# Mutating a nanobody against a Bacteroides lipocalin-like protein

The target was a lipocalin-like domain-containing protein from Bacteroides. Its site lay mainly on strands bearing aromatic, aliphatic and polar side chains, bordered by loops rich in acidic residues.

Target sequence: MADEDVSIRIEIRQGNEEGKAVYSQNFNVHTDKTGVCNLTLNLSADIDWSTNNYYLITIINQTVCSSPKITSVPYALYAGQAASLDGIITAKQLVGTWKNTYNDPKEGEESFIFNADGTGYQIWLNKEEIKIAFTWSLNRAGILAVIDAENKTNVYYTIVVDENKIIIGGDSRRGDTLIRQR

Starting nanobody: QVQLVESGGGSVQAGGSLRLSCAASGNTNSLYAMGWFRQGPGKEREGVASIYLSVGYPYYTDSVKGRFTISQDNAKNTIYLQMNSLKPEDTAMYFCAGTSGMSMKILREDRVDYWGRGTQVTVSS

Structure prediction before any mutation:
């Protein structure tokens, strides 16, 4: 429903699709010209993810539209990413050099290099250059995994804006906007 | 969601030292960087130091460089601020800050996703 006001209710139900709602939030949102909107869920409630199956129930204008089982808590918790599946980034598209558009003269410039071999660098140029190596991978859903020198893996969602502009974000509602340099 | 809890504040005479701690809990695997801000009497809150958690790379504002050291214990999801050679102008409420964004540049308030409630540091002359 493009360019329209819609009523959306999100529930998390315990046990099965008709189970007790342990989380419920209502949204009144205006869809963009492509019919897309973004929702952010606050799942800080006392939900015991370890002992039950949970189902994410999406209700649009009083009609249940989806009810999938929650099988990956970190990805499901960030269901506020409503990017089109047509916008899923591929490794070929990510390869390159990207400048962070967040620029503060006092903090210098930040860039990211993603190499085709799965290596990469985070570069911070202030009065001096700081270059930190990482490795990375993408899954088919556009989830970026970045692995540091200590083998800690950080996981980020990606949003394709266009061939030269992407957003990479984590738990934050606000991601970093990157512009392709080459 | 991430919660940040500071500790280690207190009163000290000029030239003394204090060590602040900030423990993170909740969805801490999403944290990319953490840091410290401070707000002195009648002043705006300012960045002090930050650390890029994946490799422990530190950054300091000029006024504390050489006197303060930020460090981490990733196994405990905790960062520390060792404050040496304290001056009366270091008197402030010190806030722990965290971000899930992929950036080392956390010392602006608009890049901070999570705040602690703060711990008071008072340096008397």
């Amino acid at each position: 429903m493009a360019d329209e006001d819609v009523s959306i209710r999100i529930e998390i139900r315990q046990g099965n699709e008709e189970g007790k709602a342990v989380y419920s939030q209502n949204f009144n949102v205006h869809t963009d010209k492509t019919g897309v909107c973004n929702l952010t869920l606050n799942l800080s409630a006392d939900i015991d993810w370890s002992t039950n199956n949970y189902y994410l129930i999406t209700i649009i204008n009083q009609t249940v539209c989806s009810s999938p089982k929650i099988t990956s808590v970190p990805y499901a918790l960030y269901a506020g990413q409503a990017a089109s599946l047509d916008g899923i980034i591929t490794a070929k598209q990510l390869v390159g050099t990207w400048k962070n558009t967040y620029n503060d003269p006092k903090e210098g410039e930040e860039s990211f290099i993603f190499n085709a071999d799965g290596t990469g660098y985070q570069i911070w140029l202030n009065k001096e250059e700081i270059k930190i190596a990482f490795t990375w991978s993408l899954n088919r859903a556009g989830i970026l995994a970045v692995i540091d020198a200590e083998n800690k893996t950080n996981v980020y969602y990606t949003i394709v804006v266009d061939e030269n502009k992407i957003i990479i974000g984590g738990d934050s509602r606000r991601g970093d906007t990157l512009i392709r340099q080459r | 969601q991430v919660q940040l809890v500071e500790s280690g504040g207190g009163s000290v005479q000029a030239g003394g030292s204090l060590r602040l701690s900030c423990a993170a809990s909740g969805n801490t695997n999403s944290l990319y960087a953490m840091g410290w801000f401070r707000q002195g009497p009648g002043k705006e809150r300012e960045g002090v130091a930050s650390i890029y958690l994946s490799v422990g790379y530190p950054y300091y504002t000029d006024s504390v460089k050489g006197r303060f050291t930020i460090s981490q214990d990733n196994a405990k999801n905790t960062i520390y601020l060792q404050m040496n050679s304290l001056k009366p102008e270091d008197t402030a409420m010190y806030f722990c800050a965290g971000t899930s964004g992929m950036s080392m540049k956390i010392l602006r308030e608009d890049r901070v996703d999570y705040w602690g409630r703060g711990t008071q540091v008072t340096v008397s002359s």

Numbering runs sequentially along each chain. Mutations are always in the binder, and the contact partners named are the target's. All structures and outcomes here are computed predictions that no measurement has verified.

## Trial 1: p.Lys105Trp

Lys105 in CDR3 lay against target Tyr102, Glu107 and Glu110 and hydrogen-bonded to the backbone of Tyr102 and Gly108. Tryptophan made the nanobody bind much the same in the prediction and was not kept.

Its ring met Glu107 and Trp124, while binder Asp110 gained a hydrogen bond to Tyr102, perhaps offsetting the lost bonds.

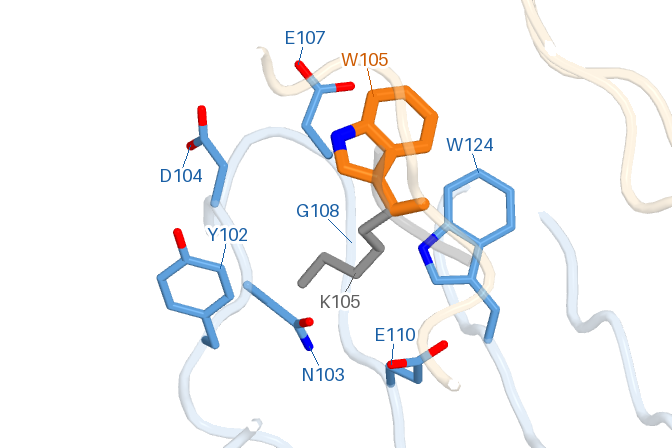
Close-up of p.Lys105Trp, with the old side chain gray, the new one orange, and target residues, including Glu107 and Trp124, blue. Here and below, any dashes link polar atoms that lie close in one sampled model; the text counts only contacts that most of the models share.

## Trial 2: p.Asn27Arg, p.Ser30Ile and p.Met102His

In CDR1, Asn27 grazed target Asp171 and Ser30 hydrogen-bonded to it. Met102 in CDR3 nestled among Phe112, Phe134, Val146 and Tyr156. Introducing these mutations gave looser predicted binding, so the starting design stayed.

The variant could not be placed reliably. Polar histidine may suit that hydrophobic patch poorly, but its effect was not isolated.

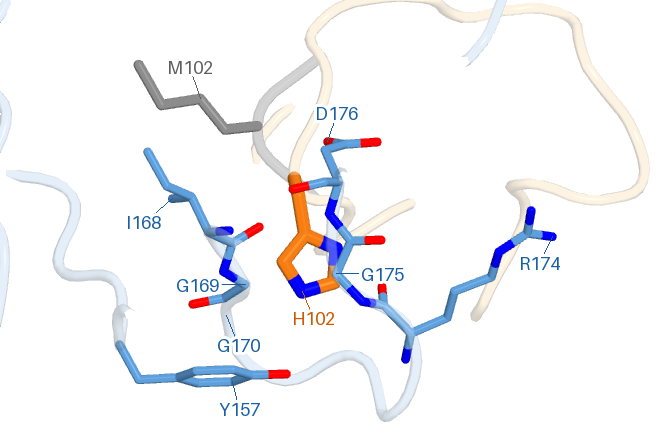
The p.Met102His variant laid onto the earlier pose, with target Tyr157, Ile168 and Asp176.

## Trial 3: p.Tyr32Lys

Tyr32 in CDR1 rested against target Gln122 and hydrogen-bonded to it. The lysine variant showed a gain in computed affinity and became the running best.

Lys32 lay against Asn154 instead, while binder Ser100 lost its bond to the Asp171 backbone and Met102 lost touch with Val146. These contacts hardly explain the gain, though a flexible, basic side chain may suit this generally acidic site.

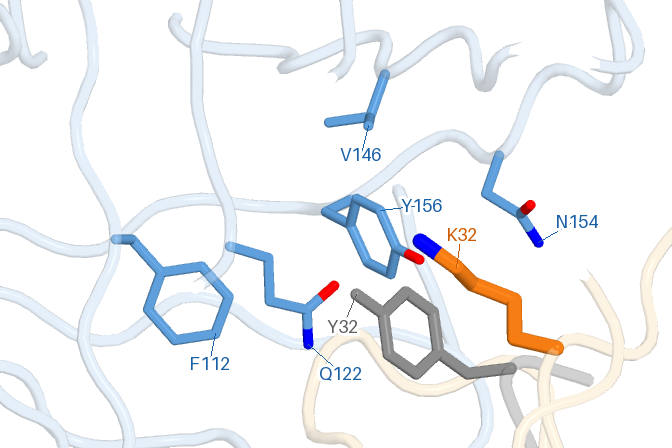
Close-up of p.Tyr32Lys with target Gln122, Asn154 and Tyr156.

## Trial 4: p.Tyr57Asp, p.Ser100Arg and p.Tyr114Lys

Tyr57 in CDR2 leaned on target Trp124 and Ile130, while Ser100 and Tyr114 in CDR3 hydrogen-bonded to Asp171. The predicted effect on binding was unfavorable, and the set was dropped.

Asp57 kept only Ile130, and neither Arg100 nor Lys114 engaged Asp171, despite their opposite charge. Binder Tyr59 and Met104 also lost hydrophobic contacts. Giving up packing and hydrogen bonds without forming salt bridges probably explains the decline.

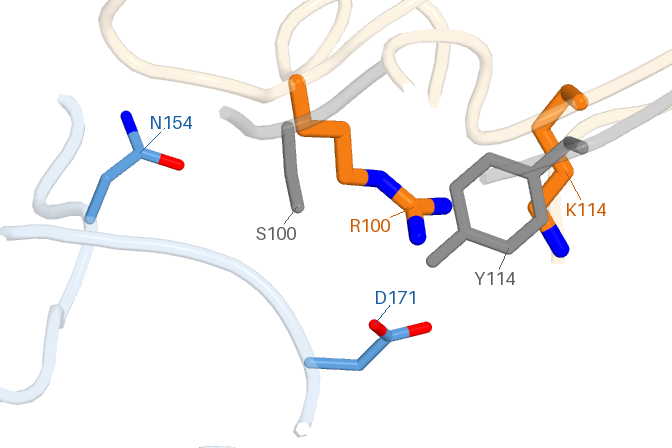
Close-up of p.Ser100Arg and p.Tyr114Lys with target Asn154 and Asp171.

## Trial 5: p.Ile106Gly and p.Val112Tyr

Neither Ile106 nor Val112, both in CDR3, made lasting contact with the target. The variant was predicted to bind more tightly than the running best and replaced it.

Gly106 only brushed Glu107, and Tyr112 found no stable partner. Binder Met102 gained contact with Phe134 and Val146, although Arg108 lost its bond to target Tyr102. The benefit may have been indirect, through the way the loop settled.

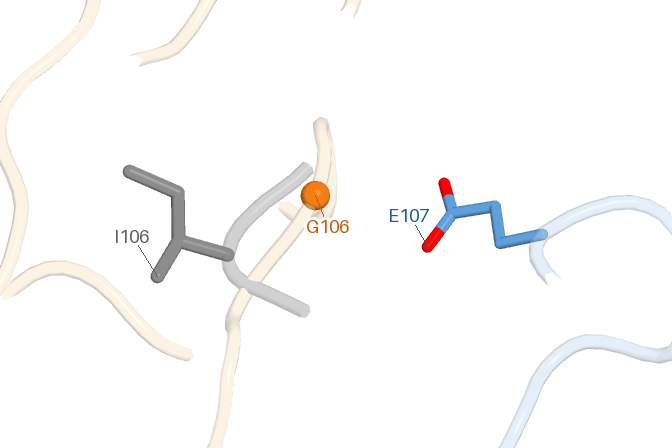
Close-up of p.Ile106Gly with target Glu107.

## Trial 6: p.Ser30Tyr, p.Met102Arg and p.Ser103Glu

The Ser30 backbone now bonded to target Asn154, Met102 sat among Phe112, Phe114, Phe134, Val146 and Tyr156, and neighboring Ser103 hydrogen-bonded to Asp176. The modelled binder bearing these mutations engaged the target far less tightly and was discarded.

No dependable pose emerged. Burying arginine among hydrophobic groups and placing glutamate beside an aspartate could both be costly, though their shares are unknown.

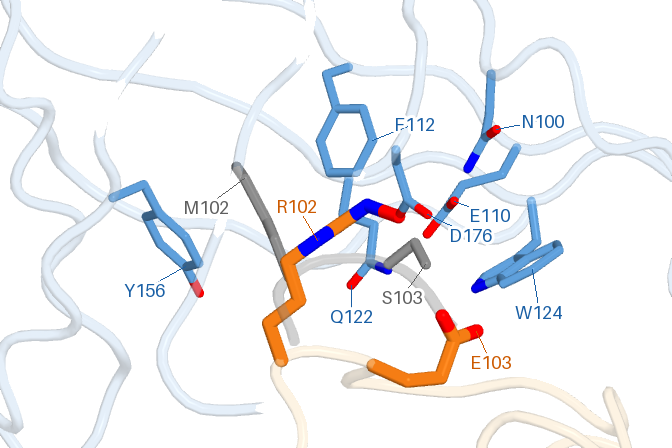
Close-up of p.Met102Arg and p.Ser103Glu with target Phe112, Tyr156 and Asp176.

## Trial 7: p.Ser30Ile, p.Lys105Pro and p.Asp110Glu

Ser30 held its backbone bond to target Asn154, Lys105 now formed a salt bridge with Asp176, and Asp110 in CDR3 skimmed Arg174. Together the mutations made the nanobody bind better in the prediction and were carried forward.

Ile30 kept the backbone bond, Pro105 merely grazed Glu107, and binder Glu110 still skimmed Arg174. With a salt bridge gone, the contacts leave the gain unexplained; proline may have helped by stiffening the loop.

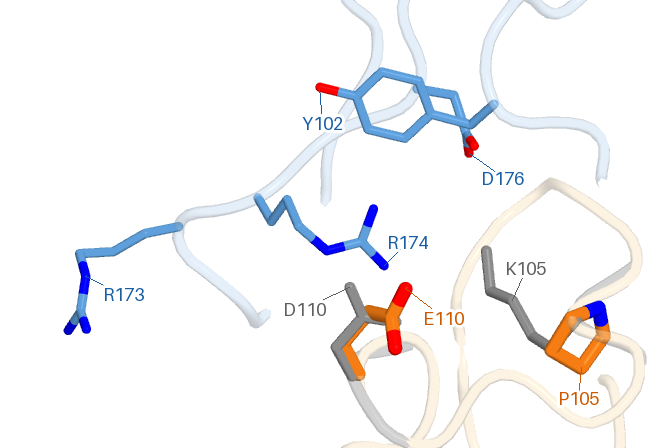
Close-up of p.Lys105Pro and p.Asp110Glu with target Arg174 and Asp176.

## Trial 8: p.Ser103Phe, p.Met104Ala and p.Glu110Val

In CDR3, Ser103 bonded to target Asp176, and Met104 touched Trp124 and bonded through its backbone to target Glu110. The binder's own Glu110 brushed Arg174. Introducing these changes loosened predicted binding, so none was kept.

Phe103 reached target Glu110, Phe112, Ile168, Asp176 and Leu178 but gave up the hydrogen bond. Ala104 retained methionine's partners, Val110 had none, and binder Arg108 lost a bond to the Tyr102 backbone. Lost polar bonds or alanine's smaller surface may have outweighed the new packing.

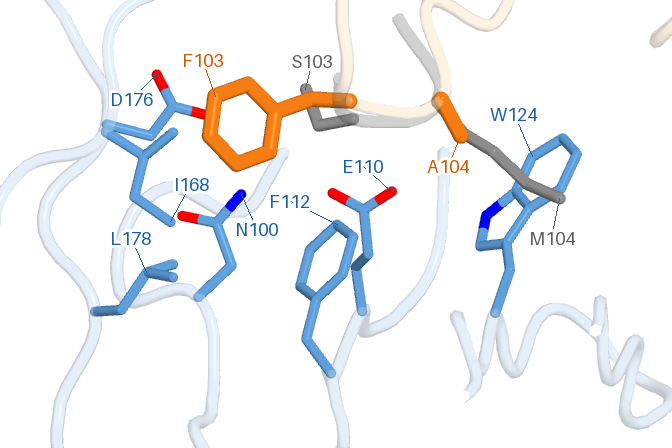
Close-up of p.Ser103Phe and p.Met104Ala with target Phe112, Trp124 and Ile168.

## Trial 9: p.Asn29Gln, p.Ser103Asn and p.Arg111Trp

Asn29 in CDR1 lightly touched target Lys152 and Asn154, and Ser103 bonded to Asp176. Arg111 in CDR3 lay against Tyr102 and formed a salt bridge with Asp176. The variant showed a loss in computed affinity and was set aside.

Gln29 stayed peripheral and Asn103 kept the hydrogen bond. Trp111 spread over Tyr102, Arg174, Gly175 and Asp176 but could not pair charges, a plausible cost, as was binder Ser100's lost bond to Asp171.

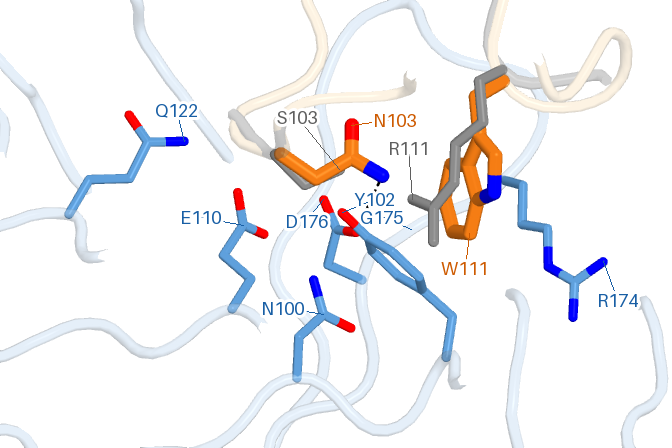
Close-up of p.Arg111Trp and p.Ser103Asn with target Tyr102, Arg174 and Asp176.

## Trial 10: p.Asn29Gly, p.Tyr57Arg and p.Arg111Tyr

Asn29 skirted target Lys152 and Asn154, Tyr57 covered Trp124 and Ile130, and Arg111 paired with Asp176. The modelled effect on binding was unfavorable, leaving the running best in place.

Gly29 changed no contacts. Arg57 traded Trp124 for a salt bridge with Glu128, and Tyr111 hydrogen-bonded to Arg174 and Asp176. These links apparently did not repay the lost aromatic packing and the original charge pair.

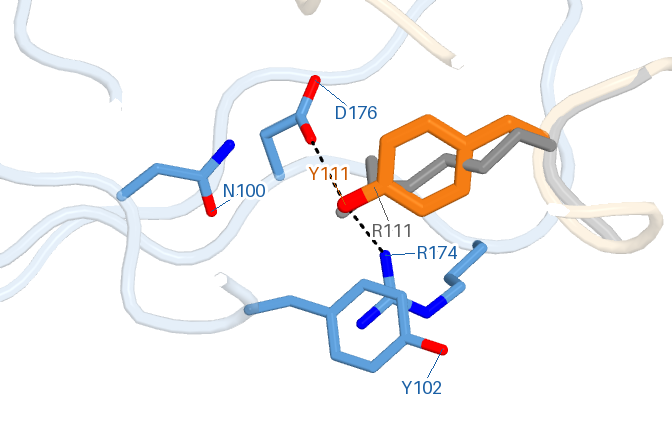
Close-up of p.Arg111Tyr with target Tyr102, Arg174 and Asp176.

## Trial 11: p.Asn29Gly

Asn29, with its glancing contacts to target Lys152 and Asn154, was now mutated alone. The variant was expected to bind about as tightly as the running best and was not adopted.

Glycine made the same faint contacts, suggesting that the previous loss came from position 57, position 111 or both.

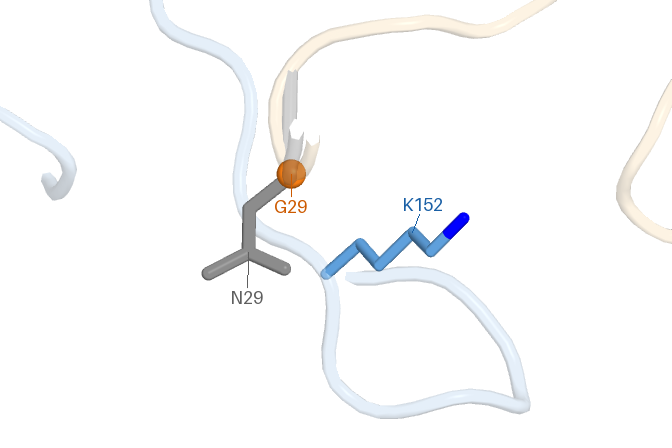
Close-up of p.Asn29Gly with target Lys152, the old binder laid onto the new pose.

## Trial 12: p.Lys32Arg, p.Tyr59Arg and p.Ser103Tyr

Lys32 touched target Asn154, Tyr59 in CDR2 met Glu107 and bonded to the Lys106 backbone, and Ser103 bonded to Asp176. The binder bearing all three mutations was predicted to engage the target more tightly and became the running best.

Arg32 added hydrogen bonds to Gln122 and Tyr156. Arg59 kept the Lys106 bond, formed a salt bridge with Glu107 and reached Trp124. Tyr103 fitted against target Glu110, Phe112, Ile168 and Asp176, much as phenylalanine had, but also hydrogen-bonded to the Ile168 backbone. Any of these combinations of packing and polar bonding could have contributed.

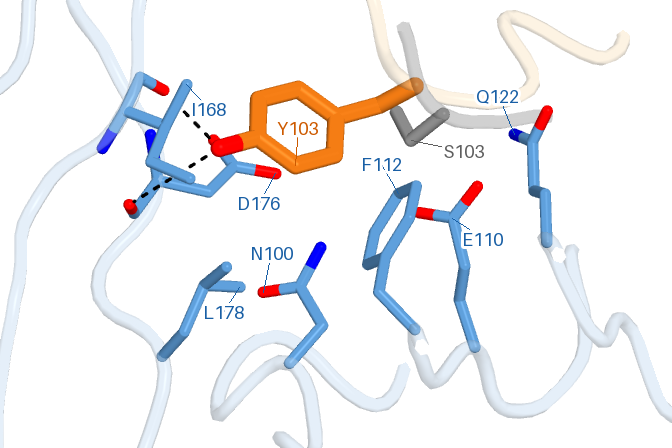
Close-up of p.Ser103Tyr with target Glu110, Phe112, Ile168 and Asp176.

## Trial 13: p.Ile30Ala, p.Tyr57Ile and p.Gly101Trp

The Ile30 backbone bonded to target Asn154, Tyr57 covered Trp124 and Ile130 while bonding to Glu128, and Gly101 in CDR3 grazed Tyr156. The mutations made predicted binding worse and were dropped.

Ala30 preserved its bond, but Ile57 retained only Ile130. Trp101 met Arg173, while binder Ser100 lost its bond to Asp171. Removing tyrosine's ring and hydroxyl, or crowding the loop with tryptophan, may have been responsible.

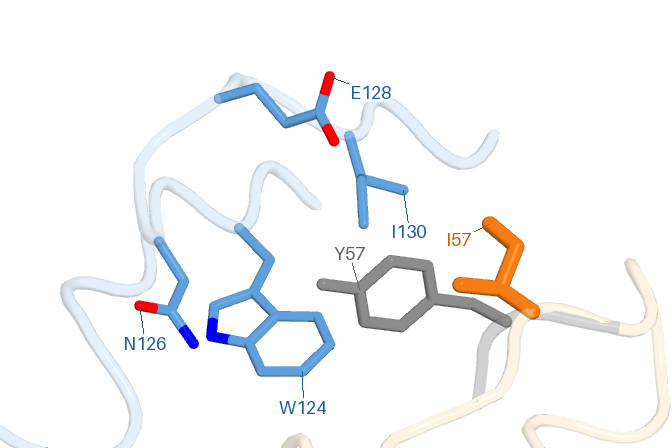
Close-up of p.Tyr57Ile with target Trp124, Glu128 and Ile130.

## Trial 14: p.Gly101Tyr, p.Met102His and p.Pro105Lys

Gly101 brushed target Tyr156, Met102 lay among Phe112, Phe114, Leu144, Tyr156 and Ile168, and Pro105 had no regular partner. Introducing these mutations gave far looser predicted binding, and they were rejected.

The variant's placement was uncertain, as with every set that replaced Met102. That pattern points to a hydrophobic anchor, although methionine was never changed alone.

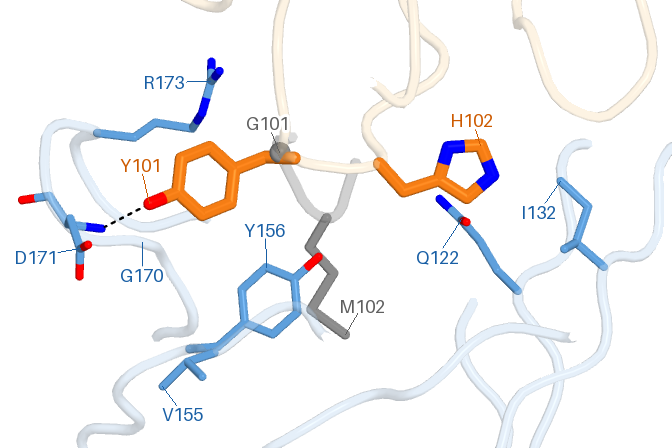
Close-up of p.Met102His and p.Gly101Tyr with target Gln122, Tyr156 and Asp171.

## Trial 15: p.Arg32Phe

Arg32 hydrogen-bonded to target Gln122 and Tyr156 and rested on Asn154. The phenylalanine variant showed a loss in computed affinity, so arginine stayed.

Phe32 lay against Lys152 and Thr153 instead. Binder Thr28 and Asn29 gained backbone bonds, but Ile30 lost its bond to Asn154. The ring cannot replace arginine's hydrogen bonds, and together with trial 3, this suggests a preference for a long, basic side chain.

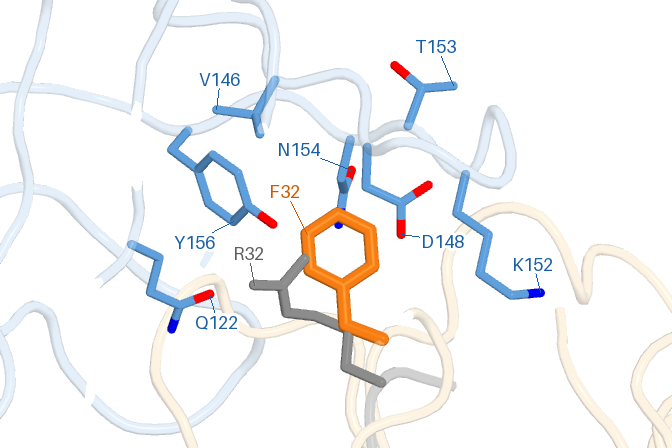
Close-up of p.Arg32Phe with target Gln122, Lys152, Thr153 and Tyr156.

## The final design

The overall best came from trial 12 and was predicted to bind far better than the start. It carried p.Ser30Ile, p.Tyr32Arg, p.Tyr59Arg, p.Ser103Tyr, p.Lys105Pro, p.Ile106Gly, p.Asp110Glu and p.Val112Tyr, and its interface was modelled with confidence.

Final sequence: QVQLVESGGGSVQAGGSLRLSCAASGNTNILRAMGWFRQGPGKEREGVASIYLSVGYPRYTDSVKGRFTISQDNAKNTIYLQMNSLKPEDTAMYFCAGTSGMYMPGLREERYDYWGRGTQVTVSS

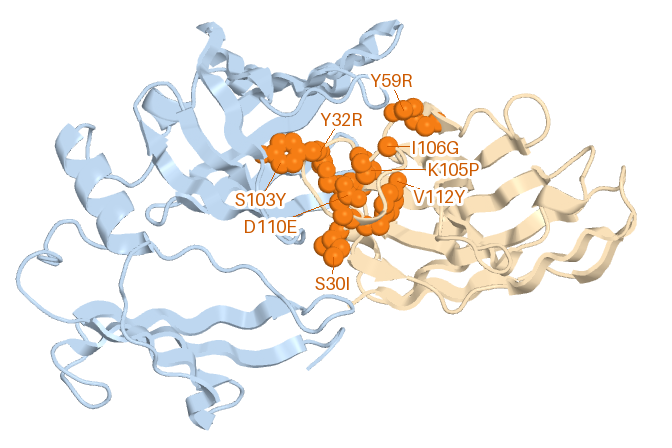
The final complex, target pale blue and binder pale orange, with side chains that differ from the start as orange spheres.

## What this target wants

The predictions favor a CDR3 that sets hydrophobic side chains against the target's strands: Met102 by Phe112, Phe114 and Tyr156, Tyr103 by Ile168, and Met104 on Trp124. Around that core, they favor arginine at binder position 32 for hydrogen bonds and at 59 and 111 for salt bridges with target Glu107 and Asp176. They also favor keeping binder Tyr57 over Trp124 and Ile130, and small Ser100 beside Asp171. Binder Pro105 and Gly106 may help through loop shape. Among these preferences, only that at position 32 rests on single mutations.

The predictions argue against polar or charged replacements for binder Met102, an aromatic ring at 32, bulk at 101, and trading the Arg111 salt bridge for broader packing.